# A nanobody against a bacterial response regulator domain: residue-level notes on the interface

The target was a response regulatory domain-containing protein from Bacteria, and the binder was a nanobody. The chosen site posed a mixed chemical problem. One target helix offered a nonpolar strip (I94, L97, A98) beside acidic E91 and E95. The loop after it exposed backbone at G100 and A101, next to acidic D102 and D103. A second helix contributed K117, H120, M121 and N124. A binder therefore had to cover greasy surface while satisfying charged and polar groups close by.

Structures and outcomes alike were computed, not measured: the effect of each replacement was inferred from how favorably a prediction model judged the interface. Numbering ran sequentially along each chain, so it does not follow antibody conventions.

Target sequence: MKKKFNILIVDDDPQIHKIIGKMLPMETYTVRSSFSGPEALLNIEKEKPDLVILDIMMPKVSGIEVCNKIKGNQATSDIMVLILSAKDAQEDRIEGLAHGADDYIAKPFHMRHLIRKIEHMLQNKNSMTVSQ

Starting nanobody sequence: QVQLQESGGGLVQAGGSLRLSCVASGRISDDYLMVWFRQAPGKERKFVAAILEGSTYYAESVKGRFTISRDNAKNTVHLQMNSLKPEDTAVYYCHSLDMPSLRRYWGKGTQVTVSS

Predicted complex (target, then binder):
């Protein structure tokens, strides 16, 4: 069997999980769900995903905090992080990217745009620079 | 390959000003996030300010005192630091994300010391 890419969706809105799960081809992707930041961090520890789709506007624990924990830990820093944000949340996008997120997509999103973003990110997964 | 080089650090009295510069060399796209971080002795690296496509974002602790700006003609980003406080003492790092390639680069840092 061809190994599938592991995608973790982190959003407190169940409709987002349904929409994204319907959009991602099951022959290419294994999709898991977390509905809070703490749950996401536990699920990442249990099974490391290739990419996390991360809502930054979650209550209690922001997606920025989750992104920081993923990118600040050498064991998980190679996980690609795609931020979900509202269309008018430019400052939240910049903050997320500044804290290590790899790209963003605005809600609502089109199927083709989401798929292209994920493909592009996974193609670049091991292209991170080490020039420090 | 992109290389980042910071300059403009130094020793300054509280209430004074410094202007940091970060020059990006090599191949970069026009779609390029630039970020300043700082790291005080014994503390974690913290976000200071960022700029992407003319939009800016600041940490609350520096808002109103620091201004990030970009000179696209020279691939240079500046951090104007006014009303400096001793708690601003840190090594300041320039960081970039090239949005099309998703590659990240770090500078070596420049020391800022604010004396009382």
């Amino acid at each position: 069997m061809k190994k599938k890419f592991n995608i973790l969706i982190v959003d407190d809105d169940p409709q987002i999980h349904k929409i994204i799960g319907k959009m991602l081809p099951m022959e290419t992707y294994t999709v898991r769900s977390s509905f809070s930041g703490p749950e996401a961090l536990l699920n990442i520890e249990k099974e490391k995903p290739d990419l996390v789709i991360l809502d930054i506007m979650m209550p209690k624990v922001s997606g920025i905090e989750v992104c920081n924990k993923i990118k600040g830990n050498q064991a998980t820093s190679d996980i690609m992080v795609l931020i979900l944000s509202a269309k008018d949340a430019q400052e939240d996008r910049i903050e997320g990217l500044a804290h290590g997120a790899d790209d963003y997509i605005a809600k609502p999103f089109h199927m083709r745009h989401l798929i292209r973003k994920i493909e592009h990110m996974l193609q670049n997964k091991n292209s991170m620079t080490v020039s420090q | 390959q992109v290389q980042l080089q910071e300059s403009g650090g130094g020793l300054v009295q509280a209430g004074g000003s410094l202007r940091l510069s970060c020059v990006a060399s090599g191949r970069i796209s026009d779609d390029y996030l630039m970020v300043w971080f700082r790291q005080a002795p014994g503390k974690e690296r913290k976000f200071v300010a960022a700029i992407l496509e003319g939009s800016t974002y600041y940490a609350e602790s520096v808002k109103g005192r620091f201004t990030i700006s970009r000179d696209n003609a020279k691939n240079t980003v500046h951090l104007q630091m006014n009303s400096l406080k001793p708690e601003d003492t840190a090594v300041y790092y320039c960081h970039s994300l090239d949005m099309p390639s998703l590659r990240r680069y770090w500078g070596k840092g420049t020391q800022v010391t604010v004396s009382s």

In the starting model, binder L33, V35, F47, L52 and Y57 covered the first helix, while the CDR3 residues M99, P100, L102 and R104 reached L97, the G100–A101 loop and the second helix. This design was the first running best.

## The CDR3 loop: positions 100, 104 and 99

The first variant carried P100R, in the middle of CDR3. What it was predicted to do to binding, relative to the running best, was reduce it, by a plain margin. Binder P100 had made a hydrogen bond to target H120 through its backbone, not its side chain. R100 could not be placed with confidence. A long, charged side chain was probably harder to accommodate here than compact proline. The starting design was kept.

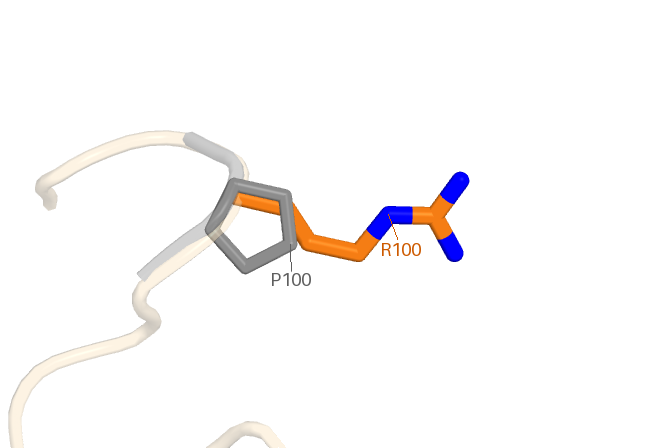
Close-up of the binder replacement P100R, with no target residue close enough to be drawn. In every panel, a dashed line is a polar contact in that particular model; some don't hold up in repeat predictions, and the text doesn't count them.

The next variant carried R104K, near the end of CDR3. Per the model, R104K probably impaired recognition of the target, and by a large margin. The R104 side chain had hydrogen-bonded to the backbone of target L97, G100 and A101 and rested against G100. K104 had no reliable placement. Lysine keeps the positive charge but can form fewer hydrogen bonds than arginine, which may be why it was a poor substitute. The running best was unchanged.

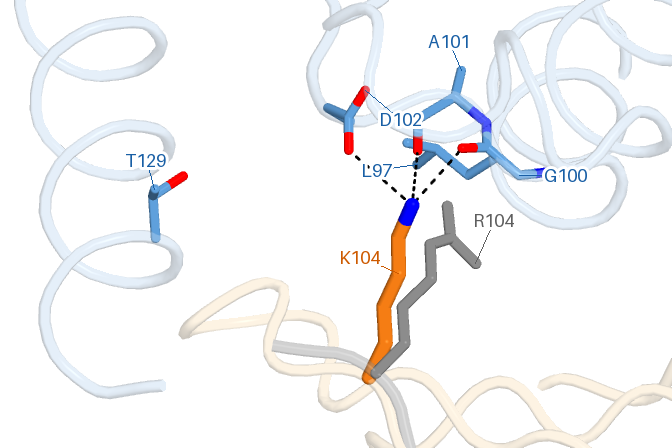
Close-up of the binder replacement R104K near target residues L97, G100, A101, D102 and T129.

M99D changed a CDR3 residue that sat against target L97. Of the two, the running best and the M99D variant, the predicted better binder of the target was the running best, by a wide margin. Methionine had offered L97 a flexible nonpolar surface; D99 was not confidently positioned. A negative charge is a poor partner for leucine, a likely reason for the loss. The starting design stayed in place.

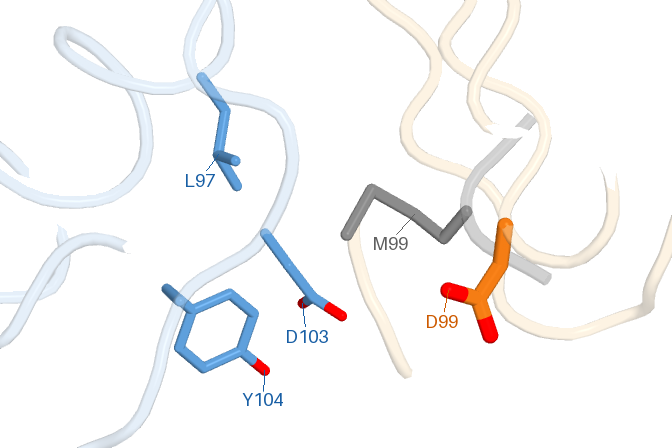
Close-up of the binder replacement M99D near target residues L97, D103 and Y104.

## The first helix: positions 33, 52 and 35

One variant combined L33G in CDR1 with L52S in CDR2. What the pair was predicted to do to binding, relative to the running best, was reduce it greatly. L33 had covered target L97, and L52 had covered target I94; neither G33 nor S52 could be placed reliably. Both replacements removed nonpolar bulk facing a nonpolar strip, which probably mattered, but the double change cannot show which one did the harm. It was not carried forward.

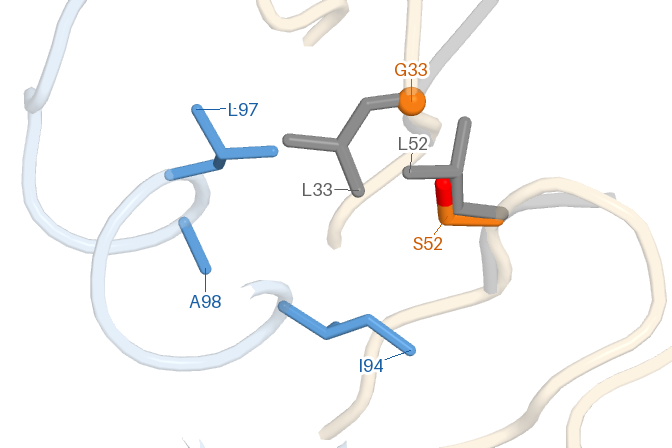
Close-up of the binder replacements L33G and L52S, laid onto the earlier design's pose, near target residues I94, L97 and A98.

V35A trimmed another CDR1 side chain. Per the model, V35A probably left recognition of the target intact. V35 had touched target A98, whereas A35 kept no steady contact. Alanine is nonpolar like valine, only smaller, so the change was mild, and the lost contact seemed to contribute little. With no predicted gain, V35 was retained.

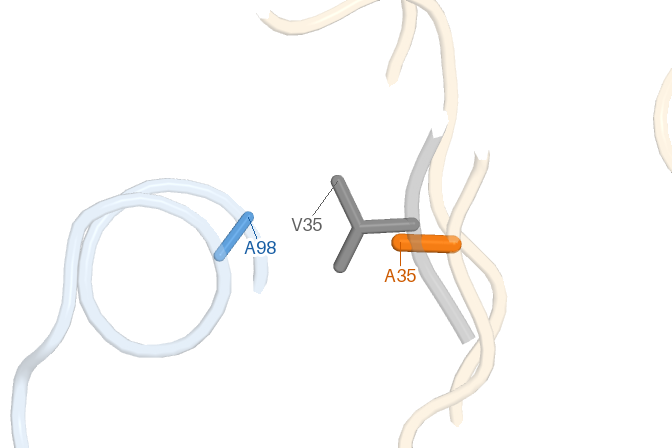
Close-up of the binder replacement V35A near target residue A98.

## The second helix and the CDR2 edge: positions 102 and 57

L102Y placed an aromatic residue with a hydroxyl group in CDR3. Of the two, the running best and the L102Y variant, the predicted better binder of the target was the variant, by a plain margin. L102 had rested against H120, M121 and N124. Y102 kept all three, extended to M80, D102, D103 and M128, and formed hydrogen bonds with D103 and H120. Binder S55 also gained a hydrogen bond to target Q90. Tyrosine can pair nonpolar contact with hydrogen bonding, which probably suited this mixed patch. L102Y was carried forward as the new running best.

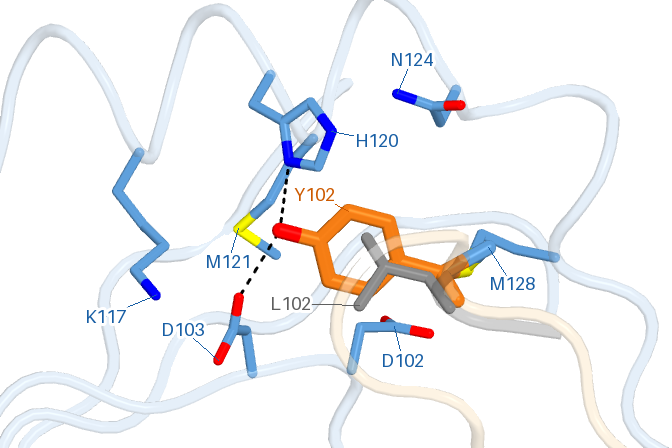
Close-up of the binder replacement L102Y near target residues D102, D103, K117, H120, M121, N124 and M128.

Y57N altered a CDR2 residue beside the first helix. What it was predicted to do to binding, relative to the running best, was essentially nothing. Y57 had lain against target I94 and E95 and hydrogen-bonded to E95. The N57 side chain instead hydrogen-bonded to the backbone of E91 and still touched I94. One polar contact had replaced another, which may explain the even result. Y57 stayed.

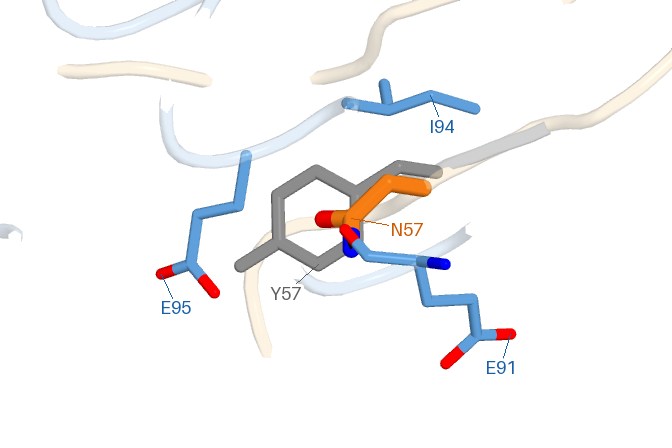
Close-up of the binder replacement Y57N near target residues E91, I94 and E95.

## CDR3 again, with the CDR2 tip: positions 99, 104, 55 and 101

Another variant paired M99L with R104Y, both in CDR3. Per the model, this pair probably impaired recognition of the target, and severely. M99 had by then been touching target L97, D103 and Y104, while the R104 side chain hydrogen-bonded to the backbone of L97 and A101. Neither new side chain had a dependable position. Tyrosine lacks arginine's positive charge, a plausible handicap, but the effect of M99L was not separated from it. The running best stood.

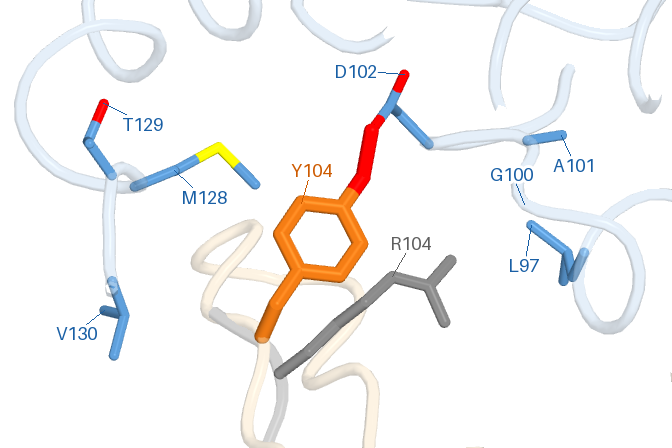
Close-up of the binder replacement R104Y near target residues L97, G100, A101, D102, M128, T129 and V130.

S55G in CDR2 and S101T in CDR3 were tested together. Of the two, the running best and the S55G, S101T variant, the predicted better binder of the target was the variant, by a plain margin. S55 had held a hydrogen bond to target Q90, which was lost; G55 only grazed Q90 and I94. S101 had lightly approached N124, S127 and M128, and T101 made similarly slight contact with N124 and M128. These contacts do not explain the gain, and the two replacements were not tested apart. Both were carried forward in the new running best.

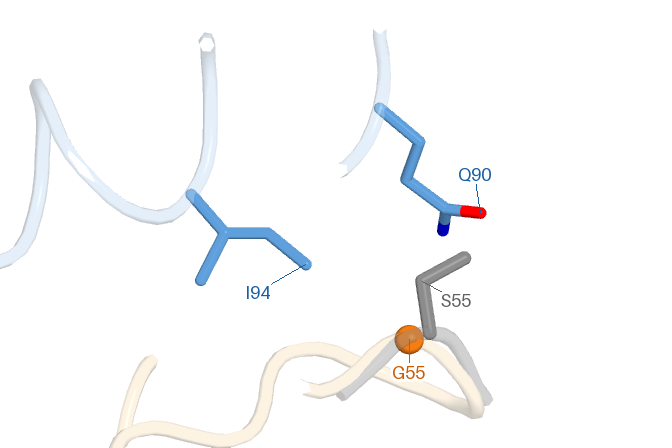
Close-up of the binder replacement S55G near target residues Q90 and I94.

## The second helix and both edges of CDR2: positions 102, 52 and 57

Y102L restored the original leucine in the updated design. What it was predicted to do to binding, relative to the running best, was reduce it, by a plain margin. L102 kept contact with H120, M121 and N124 but lost M80, D102 and D103, along with the hydrogen bonds to D103 and H120. Leucine cannot form side-chain hydrogen bonds, which probably counted against it beside these polar residues. Y102 was kept.

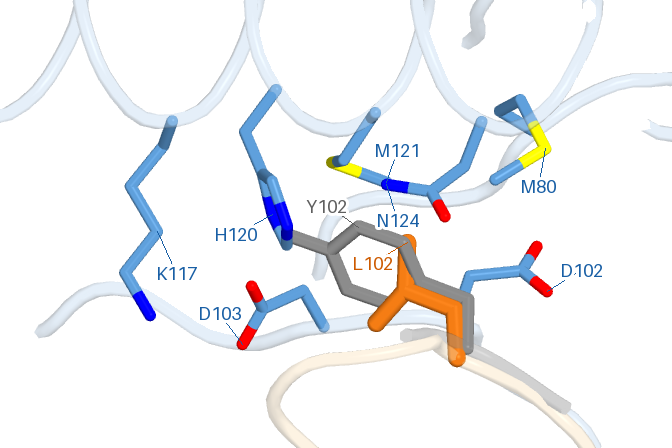
Close-up of the binder replacement Y102L near target residues M80, D102, D103, K117, H120, M121 and N124.

The following variant joined L52V in CDR2 to Y102I in CDR3. Per the model, the pair probably impaired recognition of the target, by a large margin. L52 had covered target I94, and Y102 had held its broad set of contacts around H120; V52 and I102 both lacked a confident position. Isoleucine, like leucine, cannot replace tyrosine's hydrogen bonds, a likely part of the loss, though the share due to L52V is unknown. The running best was unchanged.

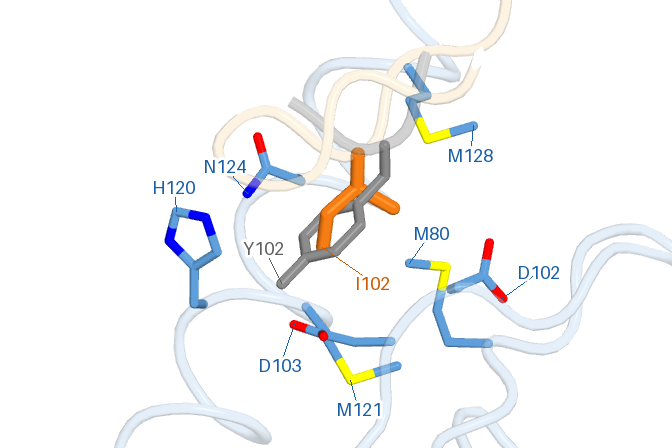
Close-up of the binder replacement Y102I near target residues M80, D102, D103, H120, M121, N124 and M128.

Y57A cut the CDR2 side chain back to a methyl group. Of the two, the running best and the Y57A variant, the predicted better binder of the target was the variant, by a plain margin. Y57 had touched E91, I94 and E95 and hydrogen-bonded to E95. A57 lost that bond but remained against all three residues. Elsewhere, binder F47 reached E95, binder K63 formed a salt bridge with E91, and the P100 backbone hydrogen-bonded to H120. The smaller side chain may have left neighboring residues more room. Y57A was carried forward.

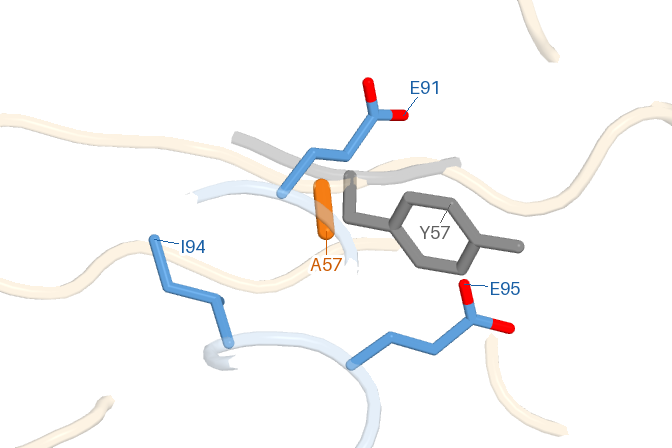
Close-up of the binder replacement Y57A near target residues E91, I94 and E95.

## The loop after the first helix: positions 104, 31 and 52

R104K was tested again in this updated design. What it was predicted to do to binding, relative to the running best, was reduce it, this time by a plain rather than a large margin. K104 was now placed: it hydrogen-bonded to the backbone of G100 and formed a salt bridge with D102, but lay near the like charge of target K71. The side-chain hydrogen bonds to the L97 and A101 backbone were gone. Binder L97 gained contact with D102, while L33 lost A98 and P100 lost its backbone bond to H120. Lysine's smaller capacity for hydrogen bonding again offers a likely reason. R104 was retained.

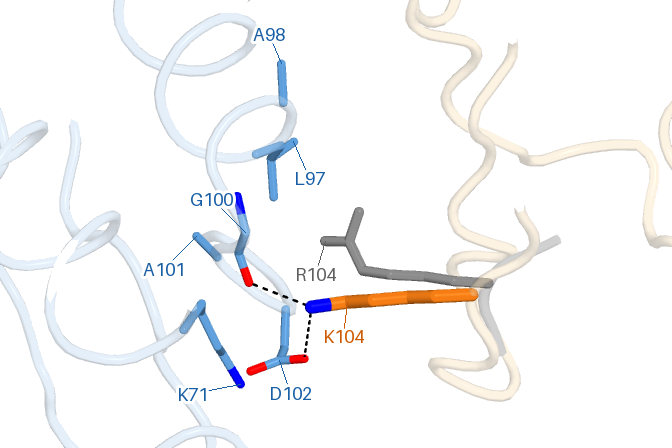
Close-up of the binder replacement R104K near target residues K71, L97, A98, G100, A101 and D102.

D31G in CDR1 was combined with L52F in CDR2. Per the model, the pair probably left recognition of the target intact. Residue 31 had no steady target contact before or after. L52 had covered I94; F52 covered I94, L97 and Y104. The wider aromatic contact brought no predicted net gain, and the contacts do not show why. Neither replacement was kept.

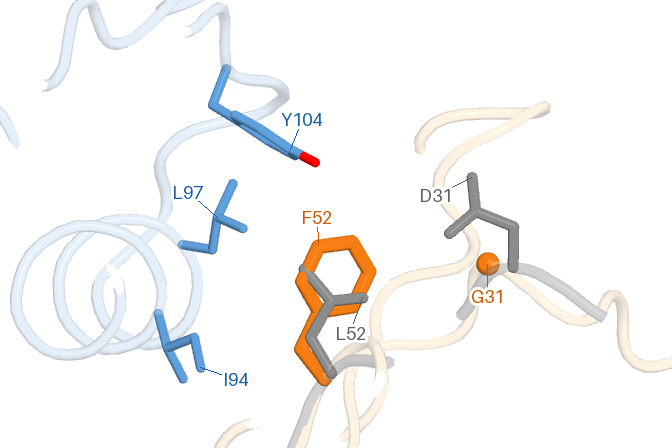
Close-up of the binder replacements D31G and L52F near target residues I94, L97 and Y104.

R104I put a nonpolar side chain at the same CDR3 position. Of the two, the running best and the R104I variant, the predicted better binder of the target was the running best, by a wide margin. R104 had bonded to the backbone of L97, G100 and A101; I104 merely skimmed T129, V130 and S131. Isoleucine has neither the charge nor the hydrogen-bonding capacity of arginine, probably a decisive lack here. R104 remained.

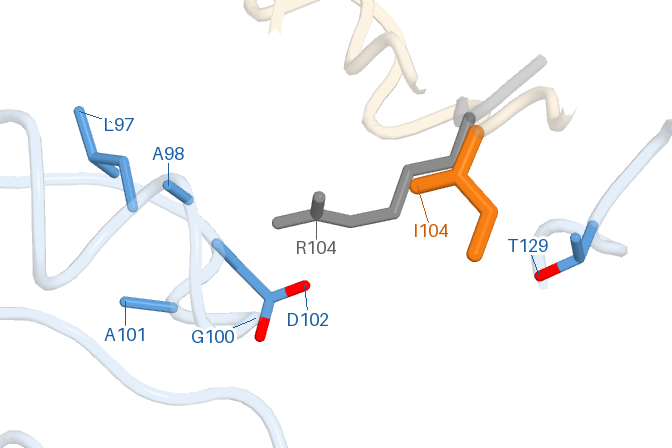
Close-up of the binder replacement R104I near target residues L97, A98, G100, A101, D102 and T129.

## The complete interface

The overall best design was therefore the one carrying L102Y, S55G, S101T and Y57A, predicted to bind far better than the starting nanobody. Its modelled interface was confident, but whether it binds in reality is unknown.

Final nanobody sequence: QVQLQESGGGLVQAGGSLRLSCVASGRISDDYLMVWFRQAPGKERKFVAAILEGGTAYAESVKGRFTISRDNAKNTVHLQMNSLKPEDTAVYYCHSLDMPTYRRYWGKGTQVTVSS

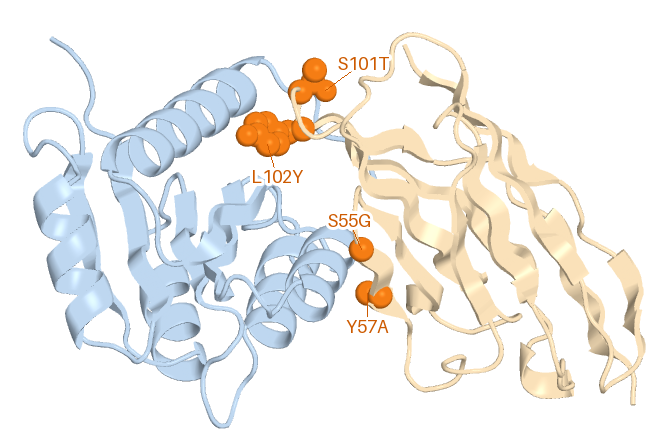
The whole final complex, with the target in pale blue, the binder in pale orange, and side chains that differ from the start as orange spheres.

## What this target wants from a binder

The predictions favored arginine at binder position 104, where its side chain bonds to the exposed backbone of target L97, G100 and A101. Lysine fell short in both designs tested, isoleucine failed badly, and tyrosine failed in a pair. At position 102 they favored tyrosine, which can touch the second helix while hydrogen-bonding to D103 and H120; leucine was weaker, and isoleucine did poorly alongside L52V.

Against the nonpolar strip of I94, L97 and A98, the predictions favored nonpolar side chains at positions 33, 52 and 99. Aspartate at 99 was strongly disfavored. The evidence at 33 and 52 came only from combined replacements, so it is less certain. Position 35 tolerated trimming to alanine.

Beside E91 and E95, a small residue at position 57 was favored over tyrosine, with K63 able to pair with E91. Proline was preferred to arginine at position 100. Glycine at 55 and threonine at 101 were favored only as a pair, for reasons the contacts leave open. Above all, the predictions advise against giving up R104's bonds to the loop or placing a negative charge against L97.